# Shaping a minibinder against a DUF771 protein

A phenylalanine on a loop stands out in this mostly helical binding site. It belongs to our target, a DUF771 domain-containing protein from Liquorilactobacillus.

Target sequence: MPTLINEKEINKILEDSLQDAISKFINSQVEGKTWSIIEFKEACCFNRDRRWVVKFILEPFKDEIEYRAENRDGWCIYAKSYQIRAKLATKWMEKNFSRIDWDAKLPIKG

Starting binder, 93 residues: SEEDLDEVVLEFKEEVAEGAKEIIEEYGSFEAIRAARRLAQDYLDYLRFVRRNLARRMSKEALRRLFRRHVRRSIRIHREEARREAERRRRNQ

Predicted complex (target, then binder):
Amino acid sequence: MPTLINEKEINKILEDSLQDAISKFINSQVEGKTWSIIEFKEACCFNRDRRWVVKFILEPFKDEIEYRAENRDGWCIYAKSYQIRAKLATKWMEKNFSRIDWDAKLPIKG
Amino acid sequence: SEEDLDEVVLEFKEEVAEGAKEIIEEYGSFEAIRAARRLAQDYLDYLRFVRRNLARRMSKEALRRLFRRHVRRSIRIHREEARREAERRRRNQ
Repeated sequence: MPTLINEKEINKILEDSLQDAISKFINSQVEGKTWSIIEFKEACCFNRDRRWVVKFILEPFKDEIEYRAENRDGWCIYAKSYQIRAKLATKWMEKNFSRIDWDAKLPIKG
Repeated sequence: SEEDLDEVVLEFKEEVAEGAKEIIEEYGSFEAIRAARRLAQDYLDYLRFVRRNLARRMSKEALRRLFRRHVRRSIRIHREEARREAERRRRNQ
């Protein structure tokens, strides 16, 4: 059916428009900003579940992204709440997009 | 017809996209982004509803009138959601 392709195309156009507006907002907000994990997942992780972001991004890459005296370019402070340096996190995510397993799935809680 | 519906849908997608962008630009927050996403999803849900239920029985002009009414209302509702969230956030800061 010819309309099936139109639905996918319309969805793509709307999503691309949203991502463009989101990017402009983020670019205006990242300088000097500290993000919560909620802000980080919306900006950089396609609004995936926060547990997914922790399990497949924040924990696997902790050694290279954690802020500490020996890693002053680290962008994530692992405190009671995550504190994320917006500008550095955005740069890291852009550079390291392909290292993340976007097909990974959370375990089903039993 | 399905072809008429496709033309109408393509016509109004620009108004939806612009409304969603305007919400984000006006209210500048992650709450505004969520409202804009709900607006976009609402349009896709409405397209699916009209395709399934109404497209065979309605002229292109009738479809255009339905979409105009729905899109204008949907933008208004989601813009108001963003406004209310912005006001709540200001009060709680």

All structures and outcomes here come from a computational model and may not reflect real binding.

Initially, binder helices 1 and 2 lie along the target's hydrophobic stripe of Ile10, Leu14, Leu18, Ile22 and Phe25. Each trial changes the working design, the best binder so far, and only improvements carry forward.

## Trial 1: phenylalanine 30 to asparagine, alanine 40 to glutamate

Would these helix 2 changes make the binder hold the target any differently?

Result: Yes, predicted binding weakens. Phe30 originally rests against target Phe25, Glu39 and Glu42, and Ala40 against target Leu14. The variant cannot be placed reliably; either polar replacement may spoil hydrophobic packing.

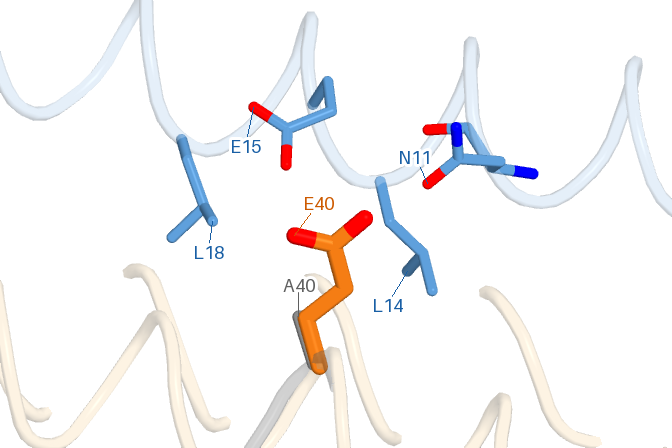
Alanine 40 (gray) to glutamate (orange), overlaid on the earlier pose, with target Leu14, Glu15 and Leu18 in blue. The close-ups each come from a single predicted structure, whose polar contacts are dashed; the text counts only contacts that most of the models share.

## Trial 2: lysine 13 to leucine, glycine 28 to glutamine

Is this pair bad news for binding?

Result: No, predicted binding rises, and both changes stay. In helix 1, Leu13 keeps lysine's contact with target Ile13 and adds Leu14. In the loop, Gln28 lies against target Phe25, which glycine only grazed. Either may help by covering more hydrophobic surface.

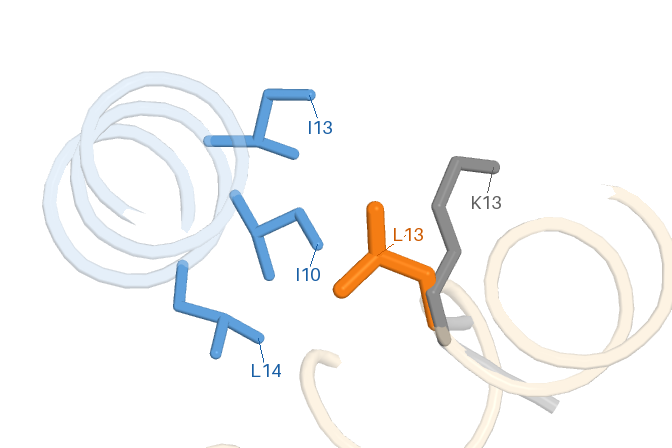
Lysine 13 to leucine, beside target Ile10, Ile13 and Leu14.

## Trial 3: glutamate 2 to aspartate, alanine 36 to threonine

How do these changes affect recognition of the target?

Result: Predicted recognition suffers. Glu2 in helix 1 meets target Leu4, and Ala36 in helix 2 meets target Leu18; both contacts fade. Aspartate may be too short, or branched threonine may fit awkwardly.

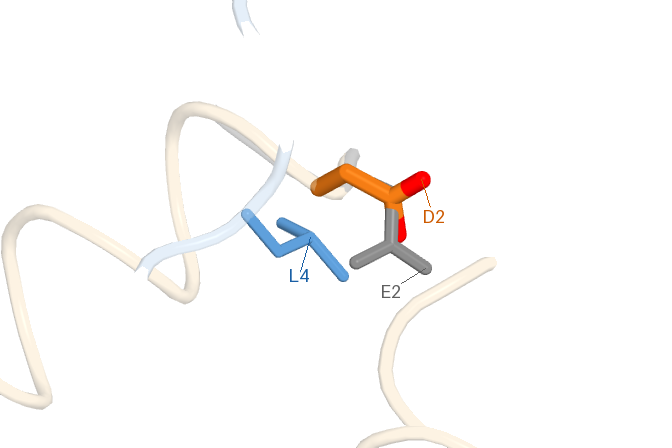
Glutamate 2 to aspartate near target Leu4, with the old binder overlaid on the new pose.

## Trial 4: aspartate 6 to glutamate, leucine 47 to tyrosine

Would this variant bind differently from the working design?

Result: Yes, more weakly in the model. Asp6 in helix 1 touches target Leu4 and hydrogen-bonds to the backbone of target Ile5; longer glutamate loses that bond. Tyr47 in helix 2 meets target Glu7 and Ile10 more fully than leucine, apparently without compensating.

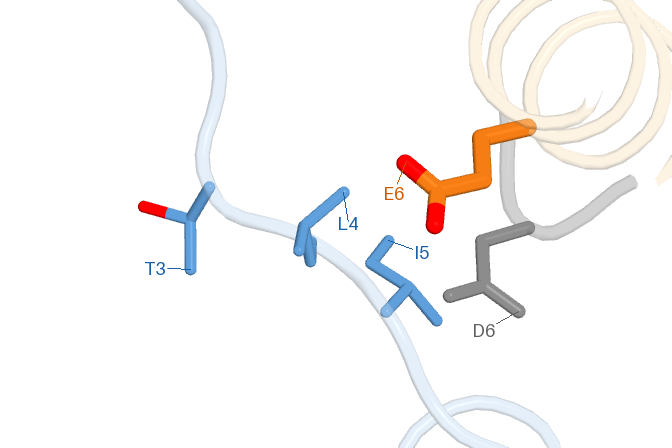
Aspartate 6 to glutamate, beside target Thr3, Leu4 and Ile5.

## Trial 5: arginine 37 to isoleucine, leucine 44 to tyrosine

Frankly, do these helix 2 changes hurt?

Result: Yes, predicted binding falls sharply. Arg37 forms a salt bridge with target Glu15, while Leu44 sits against target Ile10 and Asn11. No dependable complex emerges afterward; lost charge or added bulk could be responsible.

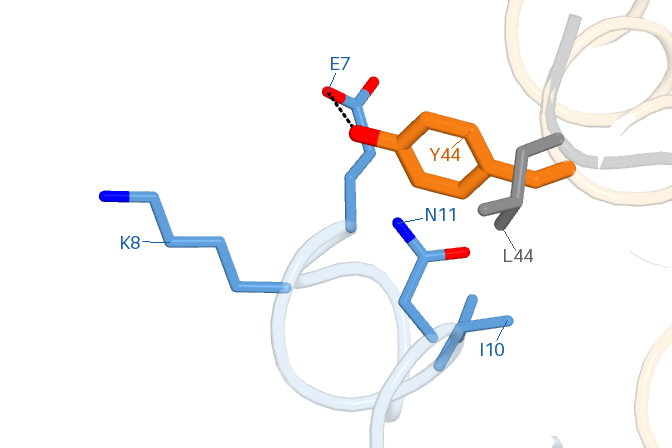
Leucine 44 to tyrosine, near target Glu7, Ile10 and Asn11.

## Trial 6: leucine 13 to alanine, arginine 34 to glutamine

What happens to recognition with these shorter side chains?

Result: Predicted recognition improves, and both changes stay. Position 13 trades target Ile13 and Leu14 for Ile10. Position 34, in helix 2, exchanges a salt bridge with target Glu42 for contact with Phe97.

Meanwhile, binder Phe30 leaves target Phe25 and now sits among Cys44, Phe46, Met93, Glu94 and Phe97. This repacking may outweigh the lost bridge, though neither change can be credited alone.

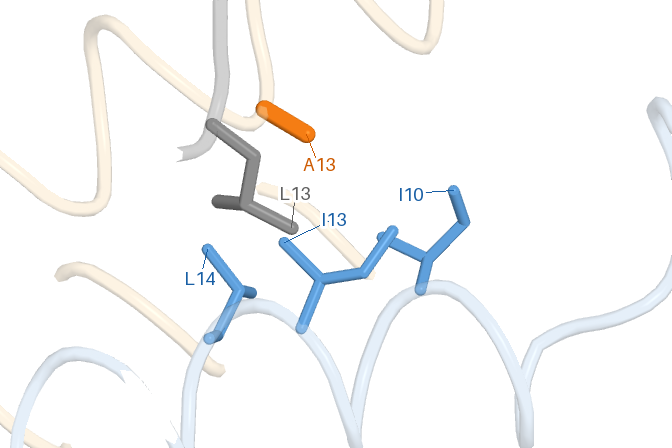
Leucine 13 to alanine, beside target Ile10, Ile13 and Leu14.

## Trial 7: phenylalanine 30 to proline, glutamine 34 to arginine

Would these changes alter the binder's hold?

Result: Yes, it is predicted to be far weaker. Phe30's pocket contacts and Gln34's contact with target Phe97 give way to an uncertain arrangement. Proline removes the aromatic ring, and restoring arginine may oppose the repacking.

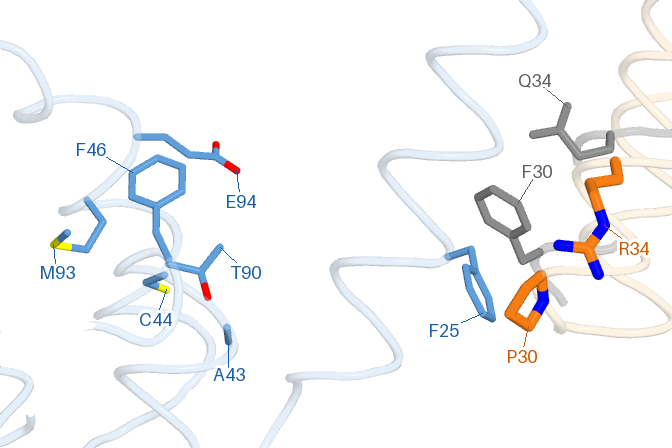
Phenylalanine 30 to proline and glutamine 34 to arginine, near target Phe25, Cys44, Phe46 and Glu94.

## Trial 8: leucine 10 to tyrosine, alanine 36 to leucine

Are these larger side chains bad news?

Result: Yes, modelled binding suffers greatly. Leu10 in helix 1 only brushes target Ile10 and Ile13, as Ala36 now does target Leu18. The variant finds no convincing placement, so light contact need not mean spare room.

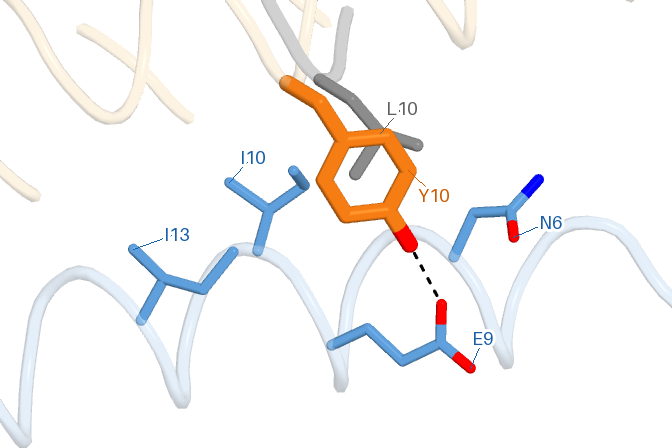
Leucine 10 to tyrosine, near target Asn6, Glu9, Ile10 and Ile13.

## Trial 9: alanine 40 to glutamate, glutamine 93 to methionine

How does recognition respond to this pair?

Result: It drops steeply in the prediction, leaving no trustworthy complex. Ala40 contacts target Leu14, whereas terminal Gln93 hardly reaches target Glu42. This second setback with Glu40 suggests that charge fits poorly beside the stripe, though neither trial isolates it.

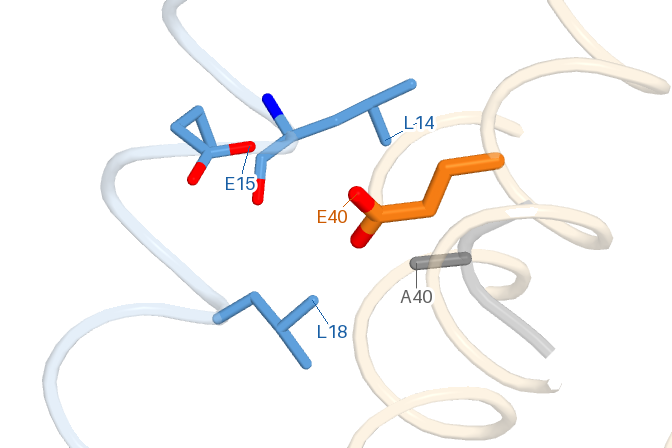
Alanine 40 to glutamate, beside target Leu14, Glu15 and Leu18.

## Trial 10: alanine 17 to glutamate, glutamine 93 to aspartate

Would two added acids shift binding?

Result: Yes, predicted binding is much weaker, and the placement unclear. Ala17 in helix 1 skims target Leu14 and Ser17, and Gln93 skims target Glu42. Glutamate may crowd the stripe, or aspartate may repel its acidic neighbour.

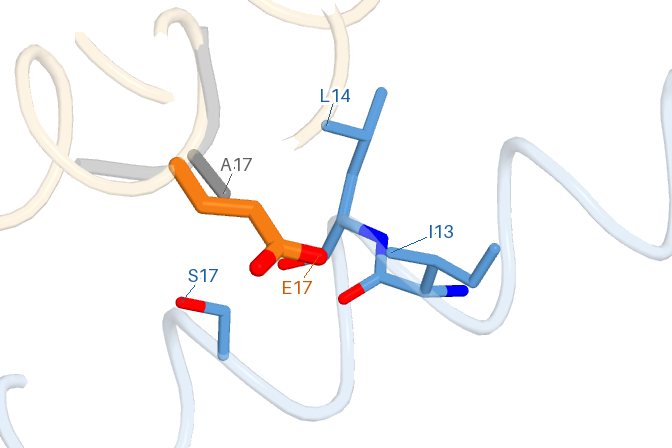
Alanine 17 to glutamate, overlaid on the earlier pose near target Ile13, Leu14 and Ser17.

## Trial 11: lysine 21 to glutamine, glutamate 85 to tyrosine

Honestly, does this pair cost us binding?

Result: No, predicted binding rises greatly, and both changes stay. Lys21 in helix 1 made only glancing contacts; Gln21 hydrogen-bonds to target Ser17 and Asp20 and rests on Ala21. In helix 3, Tyr85 reaches the target's loop residue Phe46, where glutamate had no steady partner.

An amide can both donate and accept hydrogen bonds, and aromatic rings pack well together, so either change could contribute.

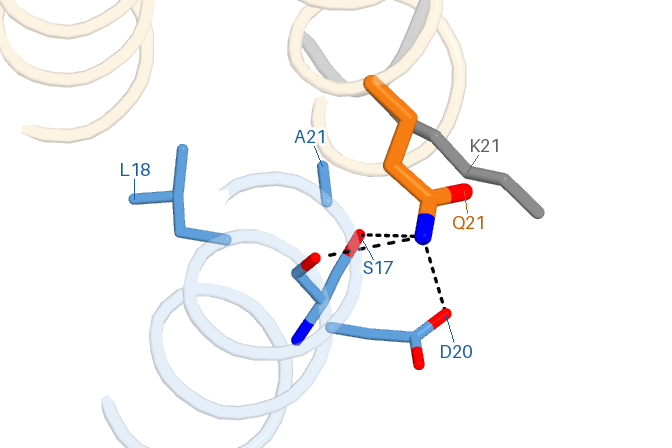
Lysine 21 to glutamine, beside target Ser17, Asp20 and Ala21.

## Trial 12: glutamine 28 to isoleucine, serine 29 to tryptophan

What do these loop changes do to recognition?

Result: Predicted recognition suffers badly. Ile28 still touches target Phe25 and Gln29 but cannot make glutamine's hydrogen bond to target Ser28. Trp29, like serine, scarcely meets target Phe25, so its bulk appears to buy nothing.

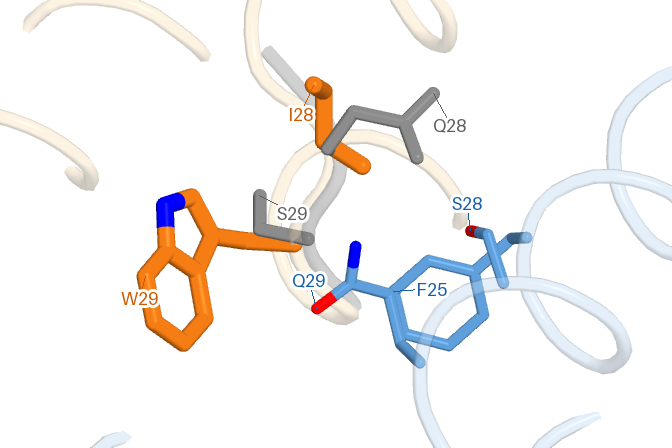
Glutamine 28 to isoleucine and serine 29 to tryptophan, near target Phe25, Ser28 and Gln29.

## Trial 13: leucine 10 to phenylalanine, phenylalanine 30 to leucine

Would swapping these side chains make any difference?

Result: Yes, computed binding is far weaker. Phe10 gains firmer contact with target Ile13, but Leu30 retains only target Cys44 and Glu94, losing Phe46, Met93 and Phe97. Hydrophobicity alone seems insufficient for that pocket.

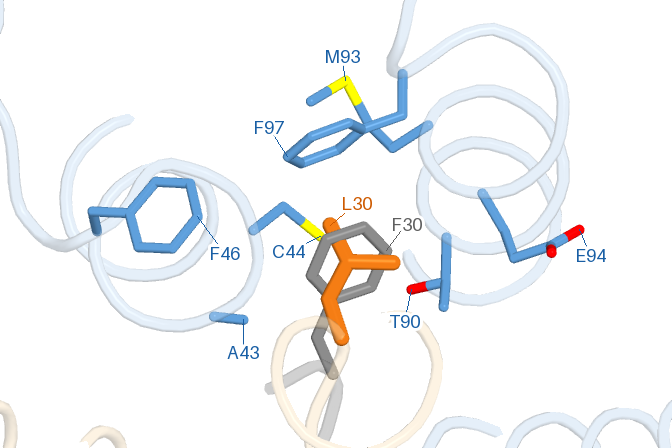
Phenylalanine 30 to leucine, among target Cys44, Phe46, Met93, Glu94 and Phe97.

## Trial 14: phenylalanine 30 to proline, leucine 44 to isoleucine

Does this combination spell trouble?

Result: Yes, predicted binding plunges, with no reliable arrangement. Proline again removes the pocket's ring. Leu44 touches target Ile10, Asn11 and Leu14, and isoleucine's different branching might disturb that fit, but its share is unknown.

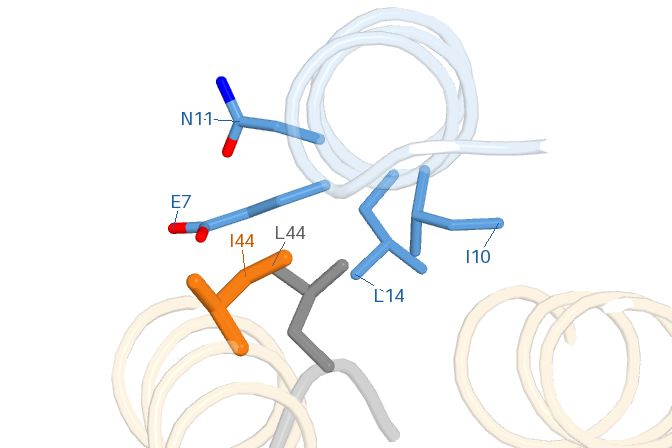
Leucine 44 to isoleucine, near target Ile10, Asn11 and Leu14.

## Trial 15: alanine 13 to valine, isoleucine 24 to tyrosine

How should we expect these helix 1 changes to affect recognition?

Result: Modelled recognition is far poorer. Ala13 fits against target Ile10, and Ile24 against target Ala21. Larger residues might force the helices apart, but the variant's position is too uncertain to tell.

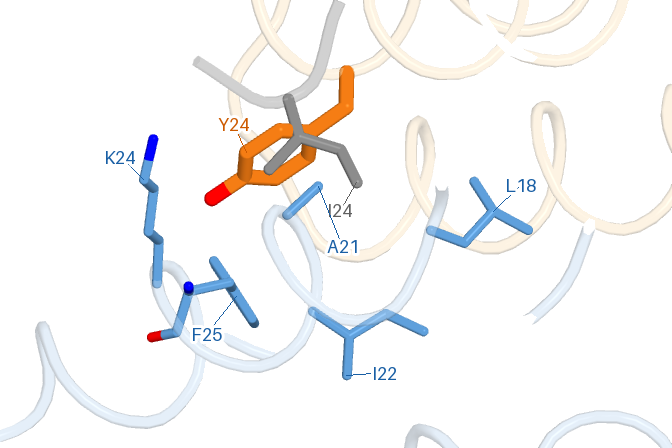
Isoleucine 24 to tyrosine, near target Ala21, Ile22 and Phe25.

## Trial 16: alanine 20 to isoleucine, leucine 44 to tyrosine

Would this pair leave binding any different?

Result: Yes, it is predicted to weaken. Ile20 in helix 1 expands alanine's faint contact with target Leu18 to cover Leu14, Ser17 and Leu18. Tyr44, however, loses target Ile10 and Leu14 and only grazes Asn11, which plausibly outweighs that gain.

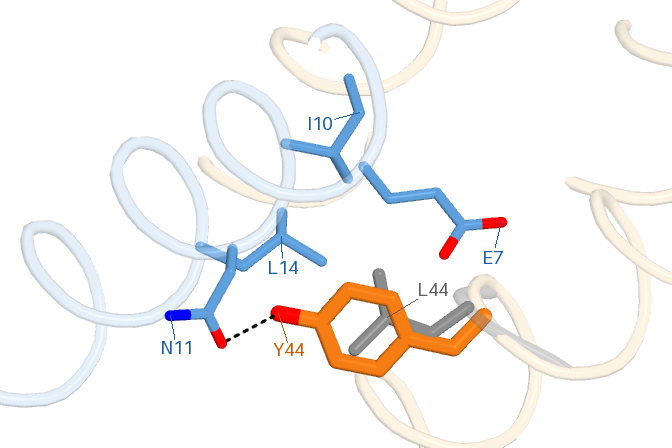
Leucine 44 to tyrosine, beside target Ile10, Asn11 and Leu14.

## Trial 17: glutamine 34 to methionine, arginine 37 to alanine

Are these nonpolar replacements bad news?

Result: Yes, expected binding falls greatly, and no clear complex remains. Gln34 contacts target Phe97, while Arg37 forms salt bridges with target Glu15 and Glu94. Removing the positive charge between those acids is a likely cause, although methionine may contribute.

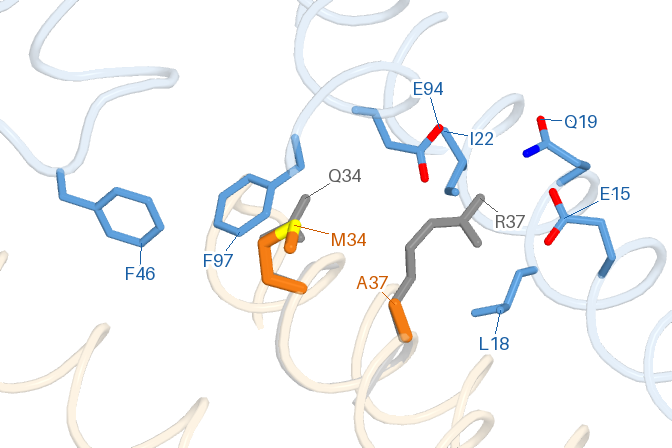
Arginine 37 to alanine and glutamine 34 to methionine, overlaid on the earlier pose near target Glu15, Glu94 and Phe97.

## What the target asks of a binder

The best predicted design comes from trial 11 and far surpasses the start. It carries lysine 13 to alanine, lysine 21 to glutamine, glycine 28 to glutamine, arginine 34 to glutamine and glutamate 85 to tyrosine.

Final sequence: SEEDLDEVVLEFAEEVAEGAQEIIEEYQSFEAIQAARRLAQDYLDYLRFVRRNLARRMSKEALRRLFRRHVRRSIRIHREEARRYAERRRRNQ

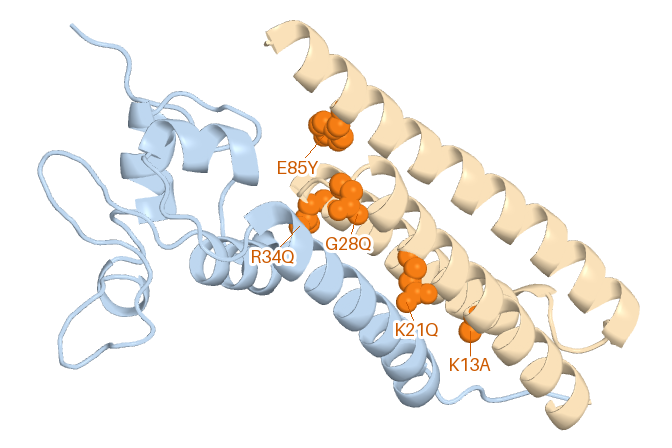
The final complex, with the target pale blue, the binder pale orange and side chains that differ from the start as orange spheres.

Because changes come in pairs, individual preferences remain inferences. The predictions favor aromatic Phe30 and Tyr85 around target Phe46, Gln34 against target Phe97, and positive Arg37 between target Glu15 and Glu94. They also favor hydrogen-bonding amides: Gln21 facing target Ser17 and Asp20, and Gln28 facing target Ser28.

Along the stripe, they favor small alanines at binder positions 13, 17, 36 and 40, with aliphatic Ile24 and Leu44. They discourage acids at 17 and 40, tyrosine at 24 or 44, and losing either the ring at 30 or the charge at 37.